# Fitting a helical minibinder to Trichinella mL53

A phenylalanine set in a loop, next to a proline, is the landmark of this site on the large ribosomal subunit protein mL53 from Trichinella. Nearby strands and helices add hydrophobic side chains interspersed with arginines. Mutants of an 88-residue minibinder against this surface were each compared with the current lead, the best design up to that point. All structures were computed, and every statement about binding is a prediction drawn from a modelled interface, not a measurement.

Target sequence: MPLLWQRIRSGVRWHPNEQAAKAAAAMTLKSVKSICVRFDPFSAGNRSIREFLNVAMSDRCIQTNMNCRVTTEIKNDRSKPTLEVQFENGLNLICNSFNMSLLDLLRVFNKYSTSVQMQSKK

Starting binder: SSGLSQREFEDLVVDAHMAFLERQPGFELLSEEDKETLRRLPRQFGRFIHAELEKRGSIPEGRLREASDMFGELVLIEFNQIVRRKLQ

The binder initially engaged the site mainly through helices 2 and 3. Its Phe48, Glu52, Ile59, Arg63 and Ala67 surrounded the landmark, target Phe42, while its Met70 and Leu74 lay against target Phe39.

## Helix 1 and the rim of the target's Phe42 loop

Arg23→Ala, in helix 1, weakened predicted binding. The arginine had no consistent contact with the target, yet the mutant could not be placed reliably. Lost contacts do not explain this, although the arginine may have supported the binder's own fold.

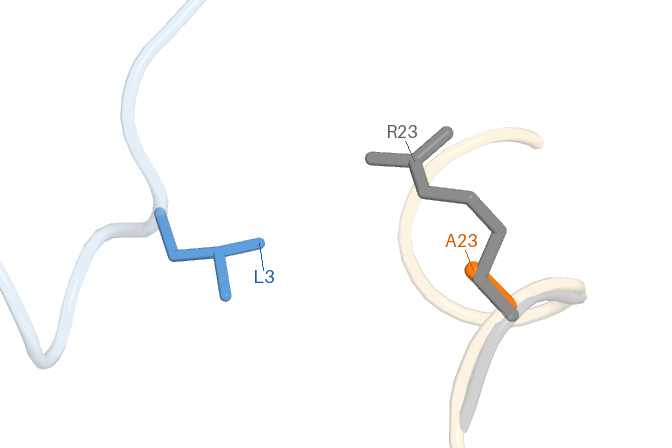
Arg23→Ala, overlaid on the earlier design's pose near target Leu3, with the old side chain in gray, the new one in orange and target residues in blue. Throughout, dashed lines are the polar contacts of just the one model drawn; the description keeps to bonds found in a majority of the models.

Arg23→Ile together with Arg63→Trp was predicted to destabilize the complex. Arg63, in helix 3, had rested against target Phe42 and Ala44, and the mutant had no dependable binding geometry. A bulky indole may have crowded that loop, but losing Arg23 had already proved costly alone, so the tryptophan could not be singled out.

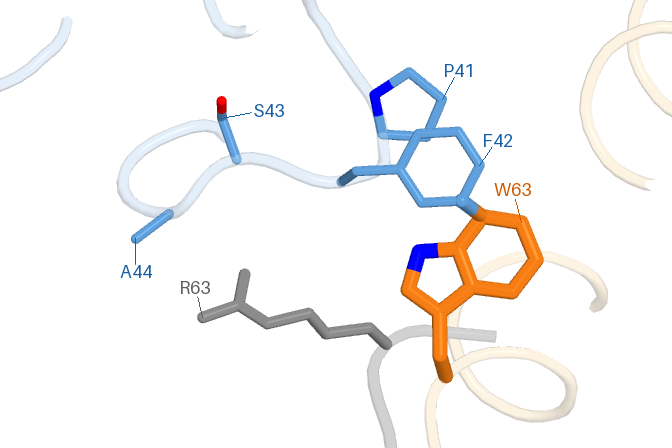
Arg63→Trp beside target Pro41, Phe42, Ser43 and Ala44.

With Phe45→Met, in helix 2, predicted binding was essentially unchanged. The ring had only grazed target Phe42, and methionine made no lasting contact, so there was apparently little to lose in this pose. The starting design remained the current lead.

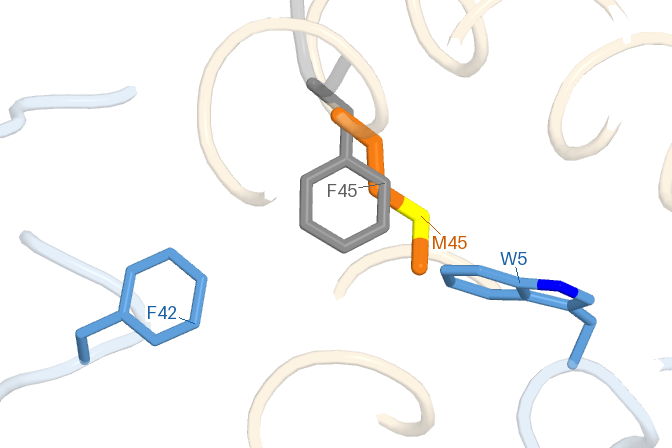
Phe45→Met with target Trp5 and Phe42.

## The target's Phe39 patch and the adjoining loop

When Phe45→Gln was paired with Met70→Tyr, the modelled interface deteriorated. Met70, in helix 3, had touched target Phe39, Asn46 and Arg50, while Phe45 lay at the edge of target Phe42. The mutant adopted no convincing pose. Both replacements added polar groups that are costly to bury without a partner, but their effects could not be separated.

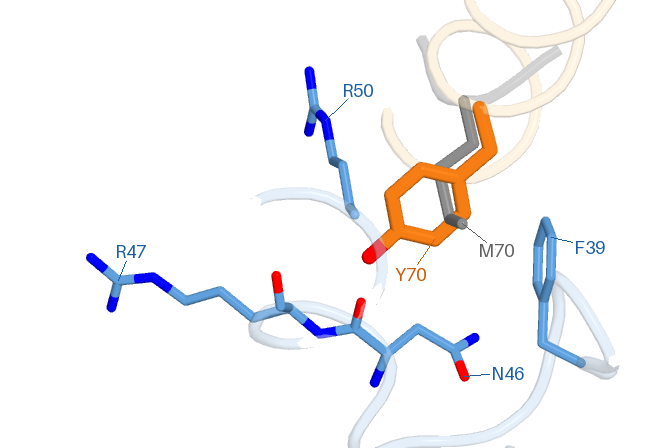
Met70→Tyr among target Phe39, Asn46, Arg47 and Arg50.

Met70→Phe made predicted binding far stronger. The ring kept methionine's contacts with target Phe39 and Arg50, left target Asn46, and reached Ile49 and Leu53 in the target helix. The pose shifted, and binder Phe71 also met target Phe39. A broad, rigid, nonpolar side chain probably filled the space between strand and helix better than a slender, flexible one. This mutant became the current lead.

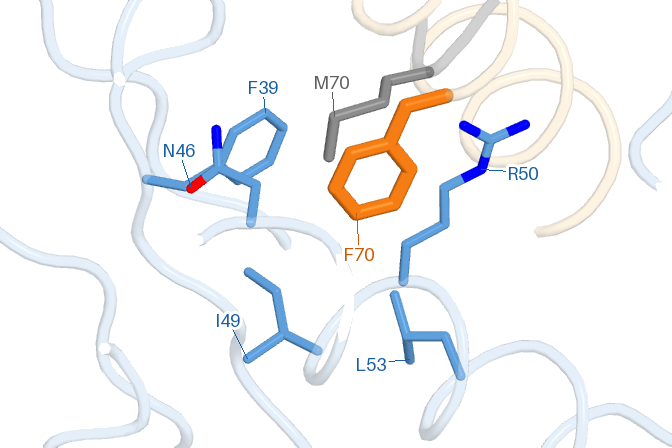
Met70→Phe among target Phe39, Asn46, Ile49, Arg50 and Leu53.

On that background, Phe45→Ile brought a predicted loss. Phe45 now sat against target Phe42, whereas isoleucine only brushed target Ile74. New contacts from binder Phe20 to target Trp5 and from binder Asp69 to target Leu4 did not compensate. In the shifted pose, position 45 seemed to need more reach than a short, branched side chain offered.

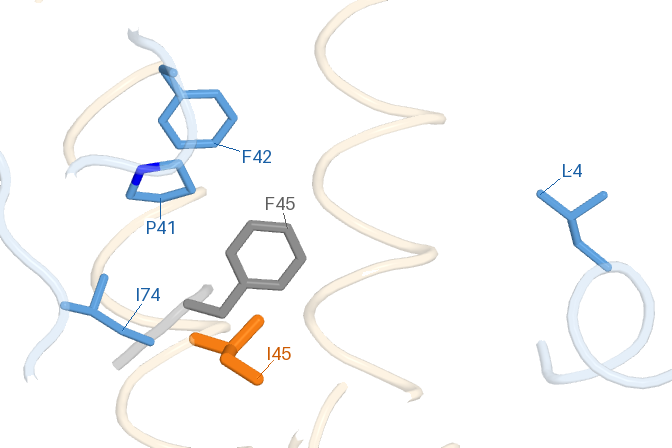
Phe45→Ile with target Leu4, Pro41, Phe42 and Ile74.

Phe70→Leu was predicted to destabilize the complex greatly. The ring's contacts with target Phe39, Ile49, Arg50 and Leu53 gave way to an uncertain placement of the binder. Hydrophobicity alone was apparently insufficient, since leucine has neither phenylalanine's flat face nor methionine's length.

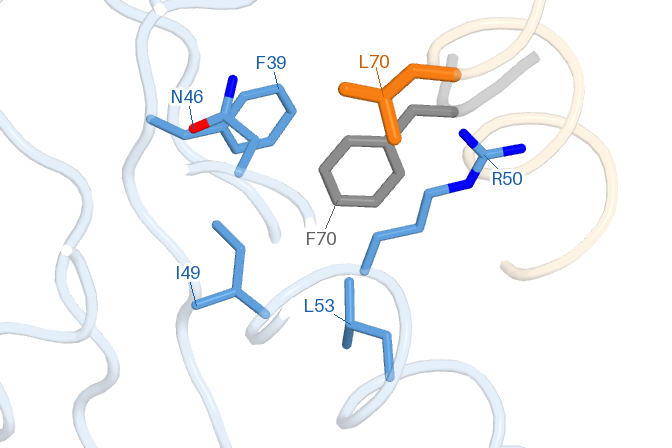
Phe70→Leu beside target Phe39, Asn46, Ile49, Arg50 and Leu53.

Predicted binding was far weaker with Phe70→Glu, and no reliable pose emerged. Although target Arg50 offered a possible charge partner, the rest of the patch that the ring had covered was nonpolar. Stripping water from a carboxylate there would probably cost more than a salt bridge could repay.

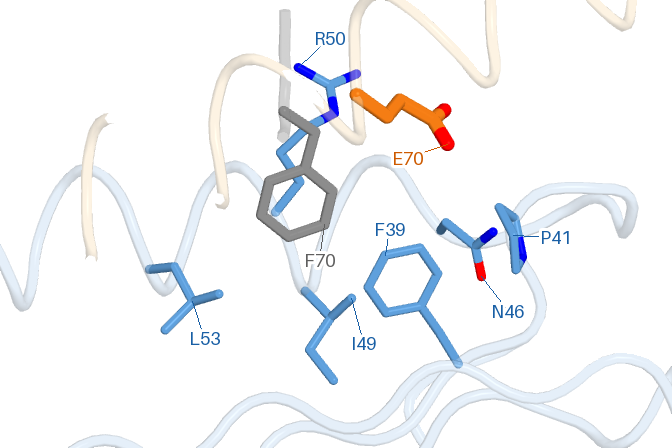
Phe70→Glu with target Phe39, Pro41, Asn46, Ile49, Arg50 and Leu53.

## The polar edges of the interface

Lys55→Arg and Arg63→Glu together produced a large predicted gain. In helix 2, Lys55 had skimmed target Asn76, and the new arginine lay near target Arg78, a pairing of like charges with no obvious benefit. Glu63 stayed against target Phe42 but gave up target Ser43 and Ala44.

Elsewhere, binder Leu41 gained contact with target Thr72, binder Phe45 with target Pro41, and binder Leu64 with target Phe42. Binder Phe71 drew away from target Phe39, Pro41 and Ile74. The benefit may have come from this wider repacking, and neither replacement could be credited alone. Both were carried forward in the current lead.

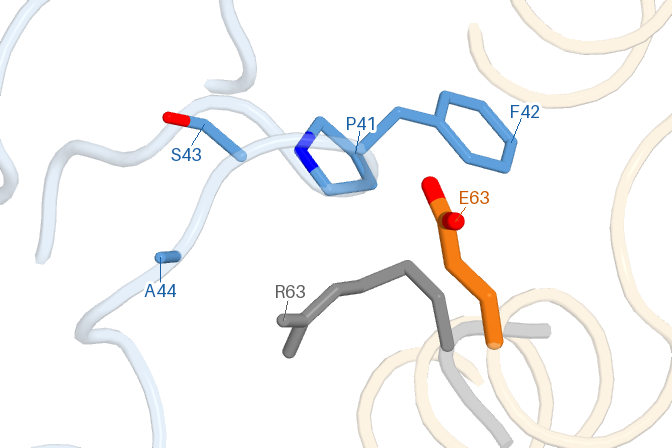
Arg63→Glu beside target Pro41, Phe42, Ser43 and Ala44.

The modelled interface deteriorated sharply with Arg65→Gln and Gln81→Met, both in helix 3. Position 65 had no persistent target contact in either form. Gln81 had lain against target Val70 and hydrogen-bonded to its backbone, whereas methionine only glanced off target Ile62 and Cys68. Helix 2 also lost contacts through Leu41, Phe45 and Ile49, although binder Phe48 and Phe71 gained some. Losing the amide's bond to the strand was a plausible cause, but it was not tested alone.

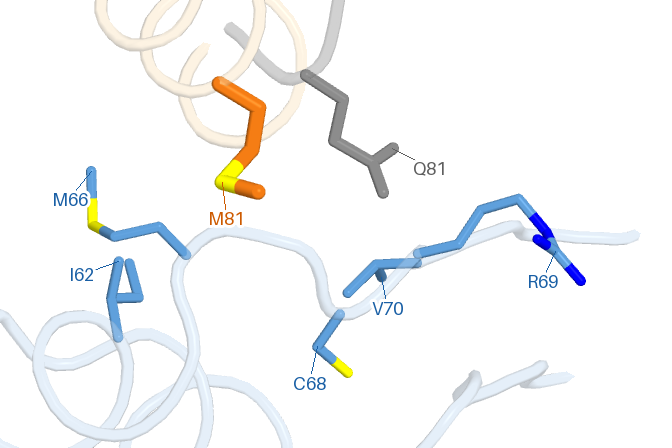
Gln81→Met with target Ile62, Met66, Cys68, Arg69 and Val70.

Combining Phe45→Leu with Glu66→Ala weakened predicted binding. Leucine lost the ring's hold on target Pro41 and Phe42. In helix 3, Glu66 had formed a salt bridge with target Arg47, while alanine scarcely reached target Arg50. Either loss could have accounted for the result, which renewed packing by binder Phe71 did not offset.

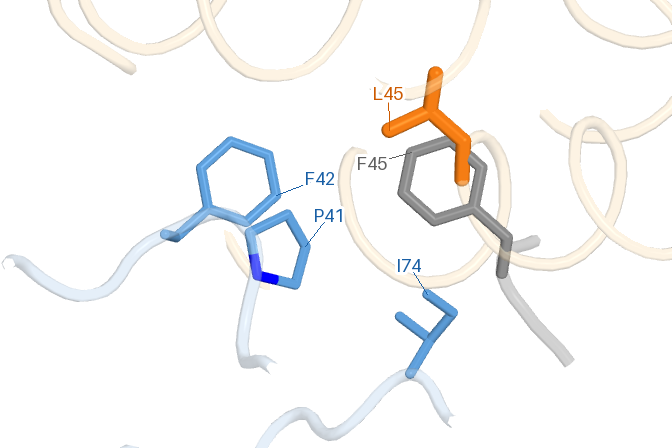
Phe45→Leu near target Pro41, Phe42 and Ile74.

Gln88→Tyr, at the binder's C-terminus, left predicted binding about the same. Glancing contacts with target Met66 and Asn67 became firmer packing against that methionine, and binder Arg55 gained a hydrogen bond to the backbone of target Asn76. Contacts at a potentially mobile chain end may be worth little, and the replacement was not kept.

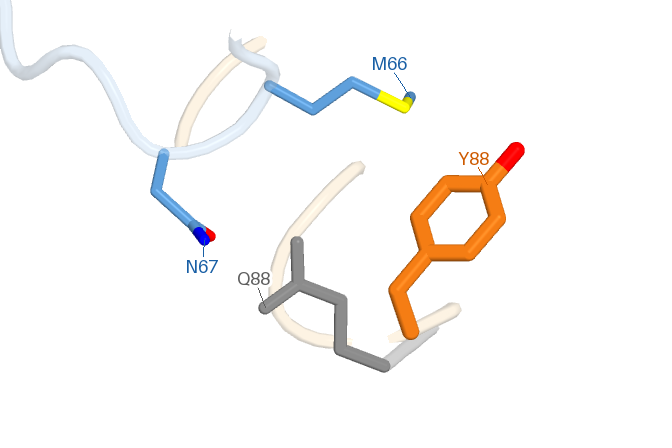
Gln88→Tyr beside target Met66 and Asn67.

Arg65→Thr with Glu73→Asp, both in helix 3, gave a large predicted loss. Thr65 lightly touched target Arg7, and Asp73 preserved glutamate's salt bridge to target Arg50, so the local contacts explained little. However, binder Leu41, Phe45 and Ile49 lost their respective contacts with target Thr72, Pro41 and Phe42. The shorter acid may have held its bridge at the expense of helix 2 packing, or the β-branched threonine may have disturbed helix 3.

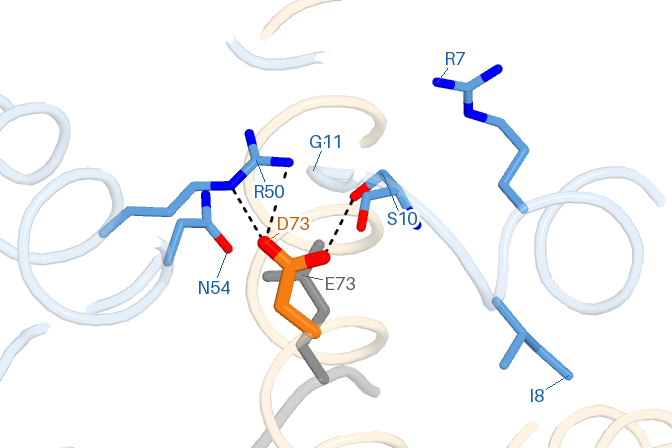
Glu73→Asp with target Arg7, Ile8, Ser10, Gly11, Arg50 and Asn54.

## The core between target Ile74 and Phe42

Phe48→Tyr, in helix 2, was predicted to destabilize the complex. Tyrosine retained the contacts with target Ile74, Lys75 and Asn76, added target Pro41, and hydrogen-bonded to the backbone of target Ile74. These contacts did not explain the loss, though burying the hydroxyl may have cost more than its bond returned.

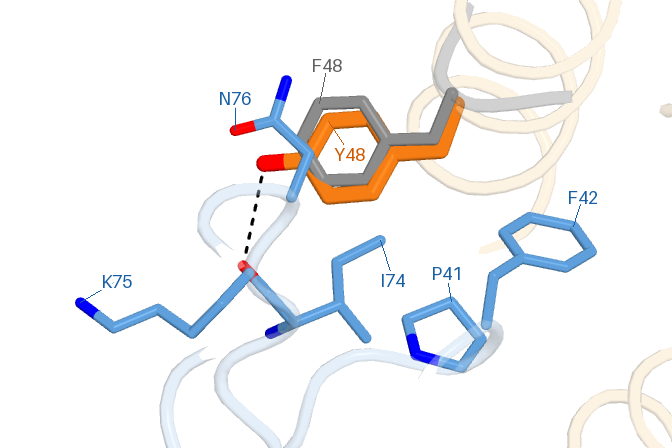
Phe48→Tyr among target Pro41, Phe42, Ile74, Lys75 and Asn76.

For the mutant carrying Gln44→Ala and Phe70→Arg, predicted binding was much weaker. Position 44, in helix 2, touched target Ile74 before and after. Arg70 still met target Phe39 and bonded to the backbones of target Pro41 and Ser43, but it abandoned target Ile49 and Leu53 and put a positive charge beside target Arg50. Given the earlier single replacements of Phe70, losing that ring was the likelier cause.

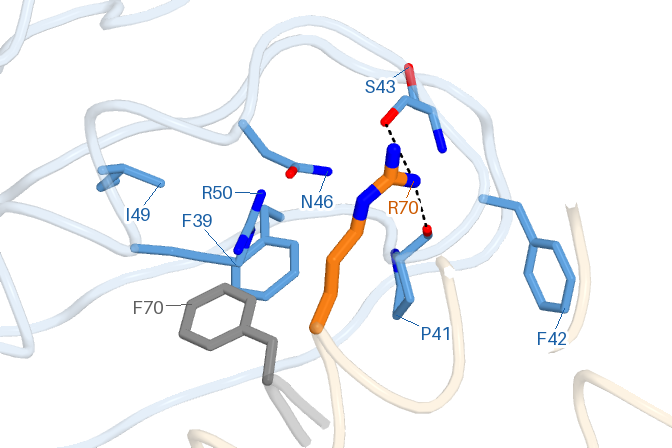
Phe70→Arg with target Phe39, Pro41, Phe42, Ser43, Asn46, Ile49 and Arg50.

With Phe71→Met, in helix 3, the modelled interface improved. In the current lead the ring had made only marginal contact with target Ile74. Methionine settled against that residue, and binder Gln44 gained a hydrogen bond to its backbone. The flexible side chain probably let the binder sit more snugly along the target strand. This mutant became the current lead.

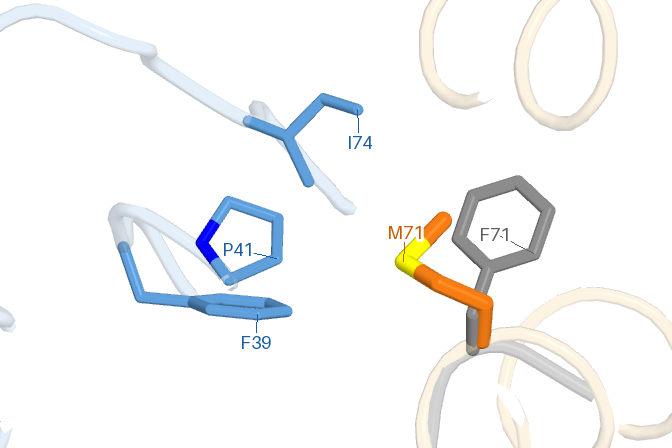
Phe71→Met beside target Phe39, Pro41 and Ile74.

Ile49→Met, in helix 2, made no appreciable difference to predicted binding. Both side chains lay against target Phe42, suggesting some latitude in hydrophobic shape here. The mutant lost the bond from binder Gln44 to target Ile74 and the contact from binder Glu63 to target Phe42, and it was not carried forward.

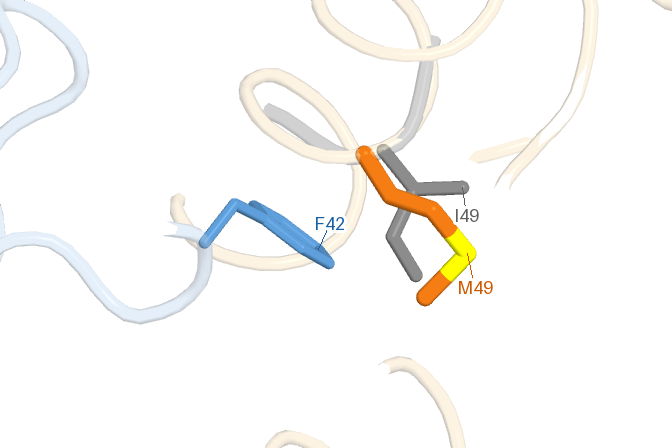
Ile49→Met beside target Phe42.

## The interface as a whole

The best design combined Lys55→Arg, Arg63→Glu, Met70→Phe and Phe71→Met. Its interface was modelled with confidence, and its predicted binding was far stronger than that of the starting design.

Final binder: SSGLSQREFEDLVVDAHMAFLERQPGFELLSEEDKETLRRLPRQFGRFIHAELERRGSIPEGELREASDFMGELVLIEFNQIVRRKLQ

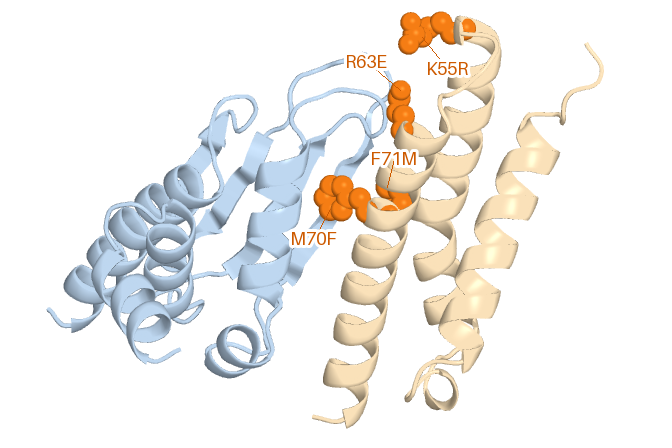
The final complex, with the target in pale blue, the binder in pale orange and the side chains that differ from the start as orange spheres.

The predictions favored, most clearly, phenylalanine at binder position 70, spanning target Phe39, Ile49, Arg50 and Leu53, with binder Leu74 and Ile77 extending the nonpolar face. They also favored a largely hydrophobic cradle for target Phe42, including phenylalanine at binder position 45 and isoleucine or methionine at 49. Against target Ile74, the preferred binder residues were phenylalanine at 48 and flexible methionine at 71.

Around this core, the favored design had hydrogen bonds from binder Gln44 and Gln81 to the target's strand backbones, and salt bridges from binder Glu52 and Glu73 to target Arg78 and Arg50, respectively. Binder Arg55 and Glu63 were supported only as a pair.

The predictions argued against leucine or charged side chains at binder position 70, short branched ones at 45, a hydroxyl on the ring at 48, and removal of Arg23. Paired replacements also suggested caution in altering binder Glu66, Glu73 or Gln81. Overall, they favored a close fit to the target's nonpolar patches more consistently than extra contacts or hydrogen bonds.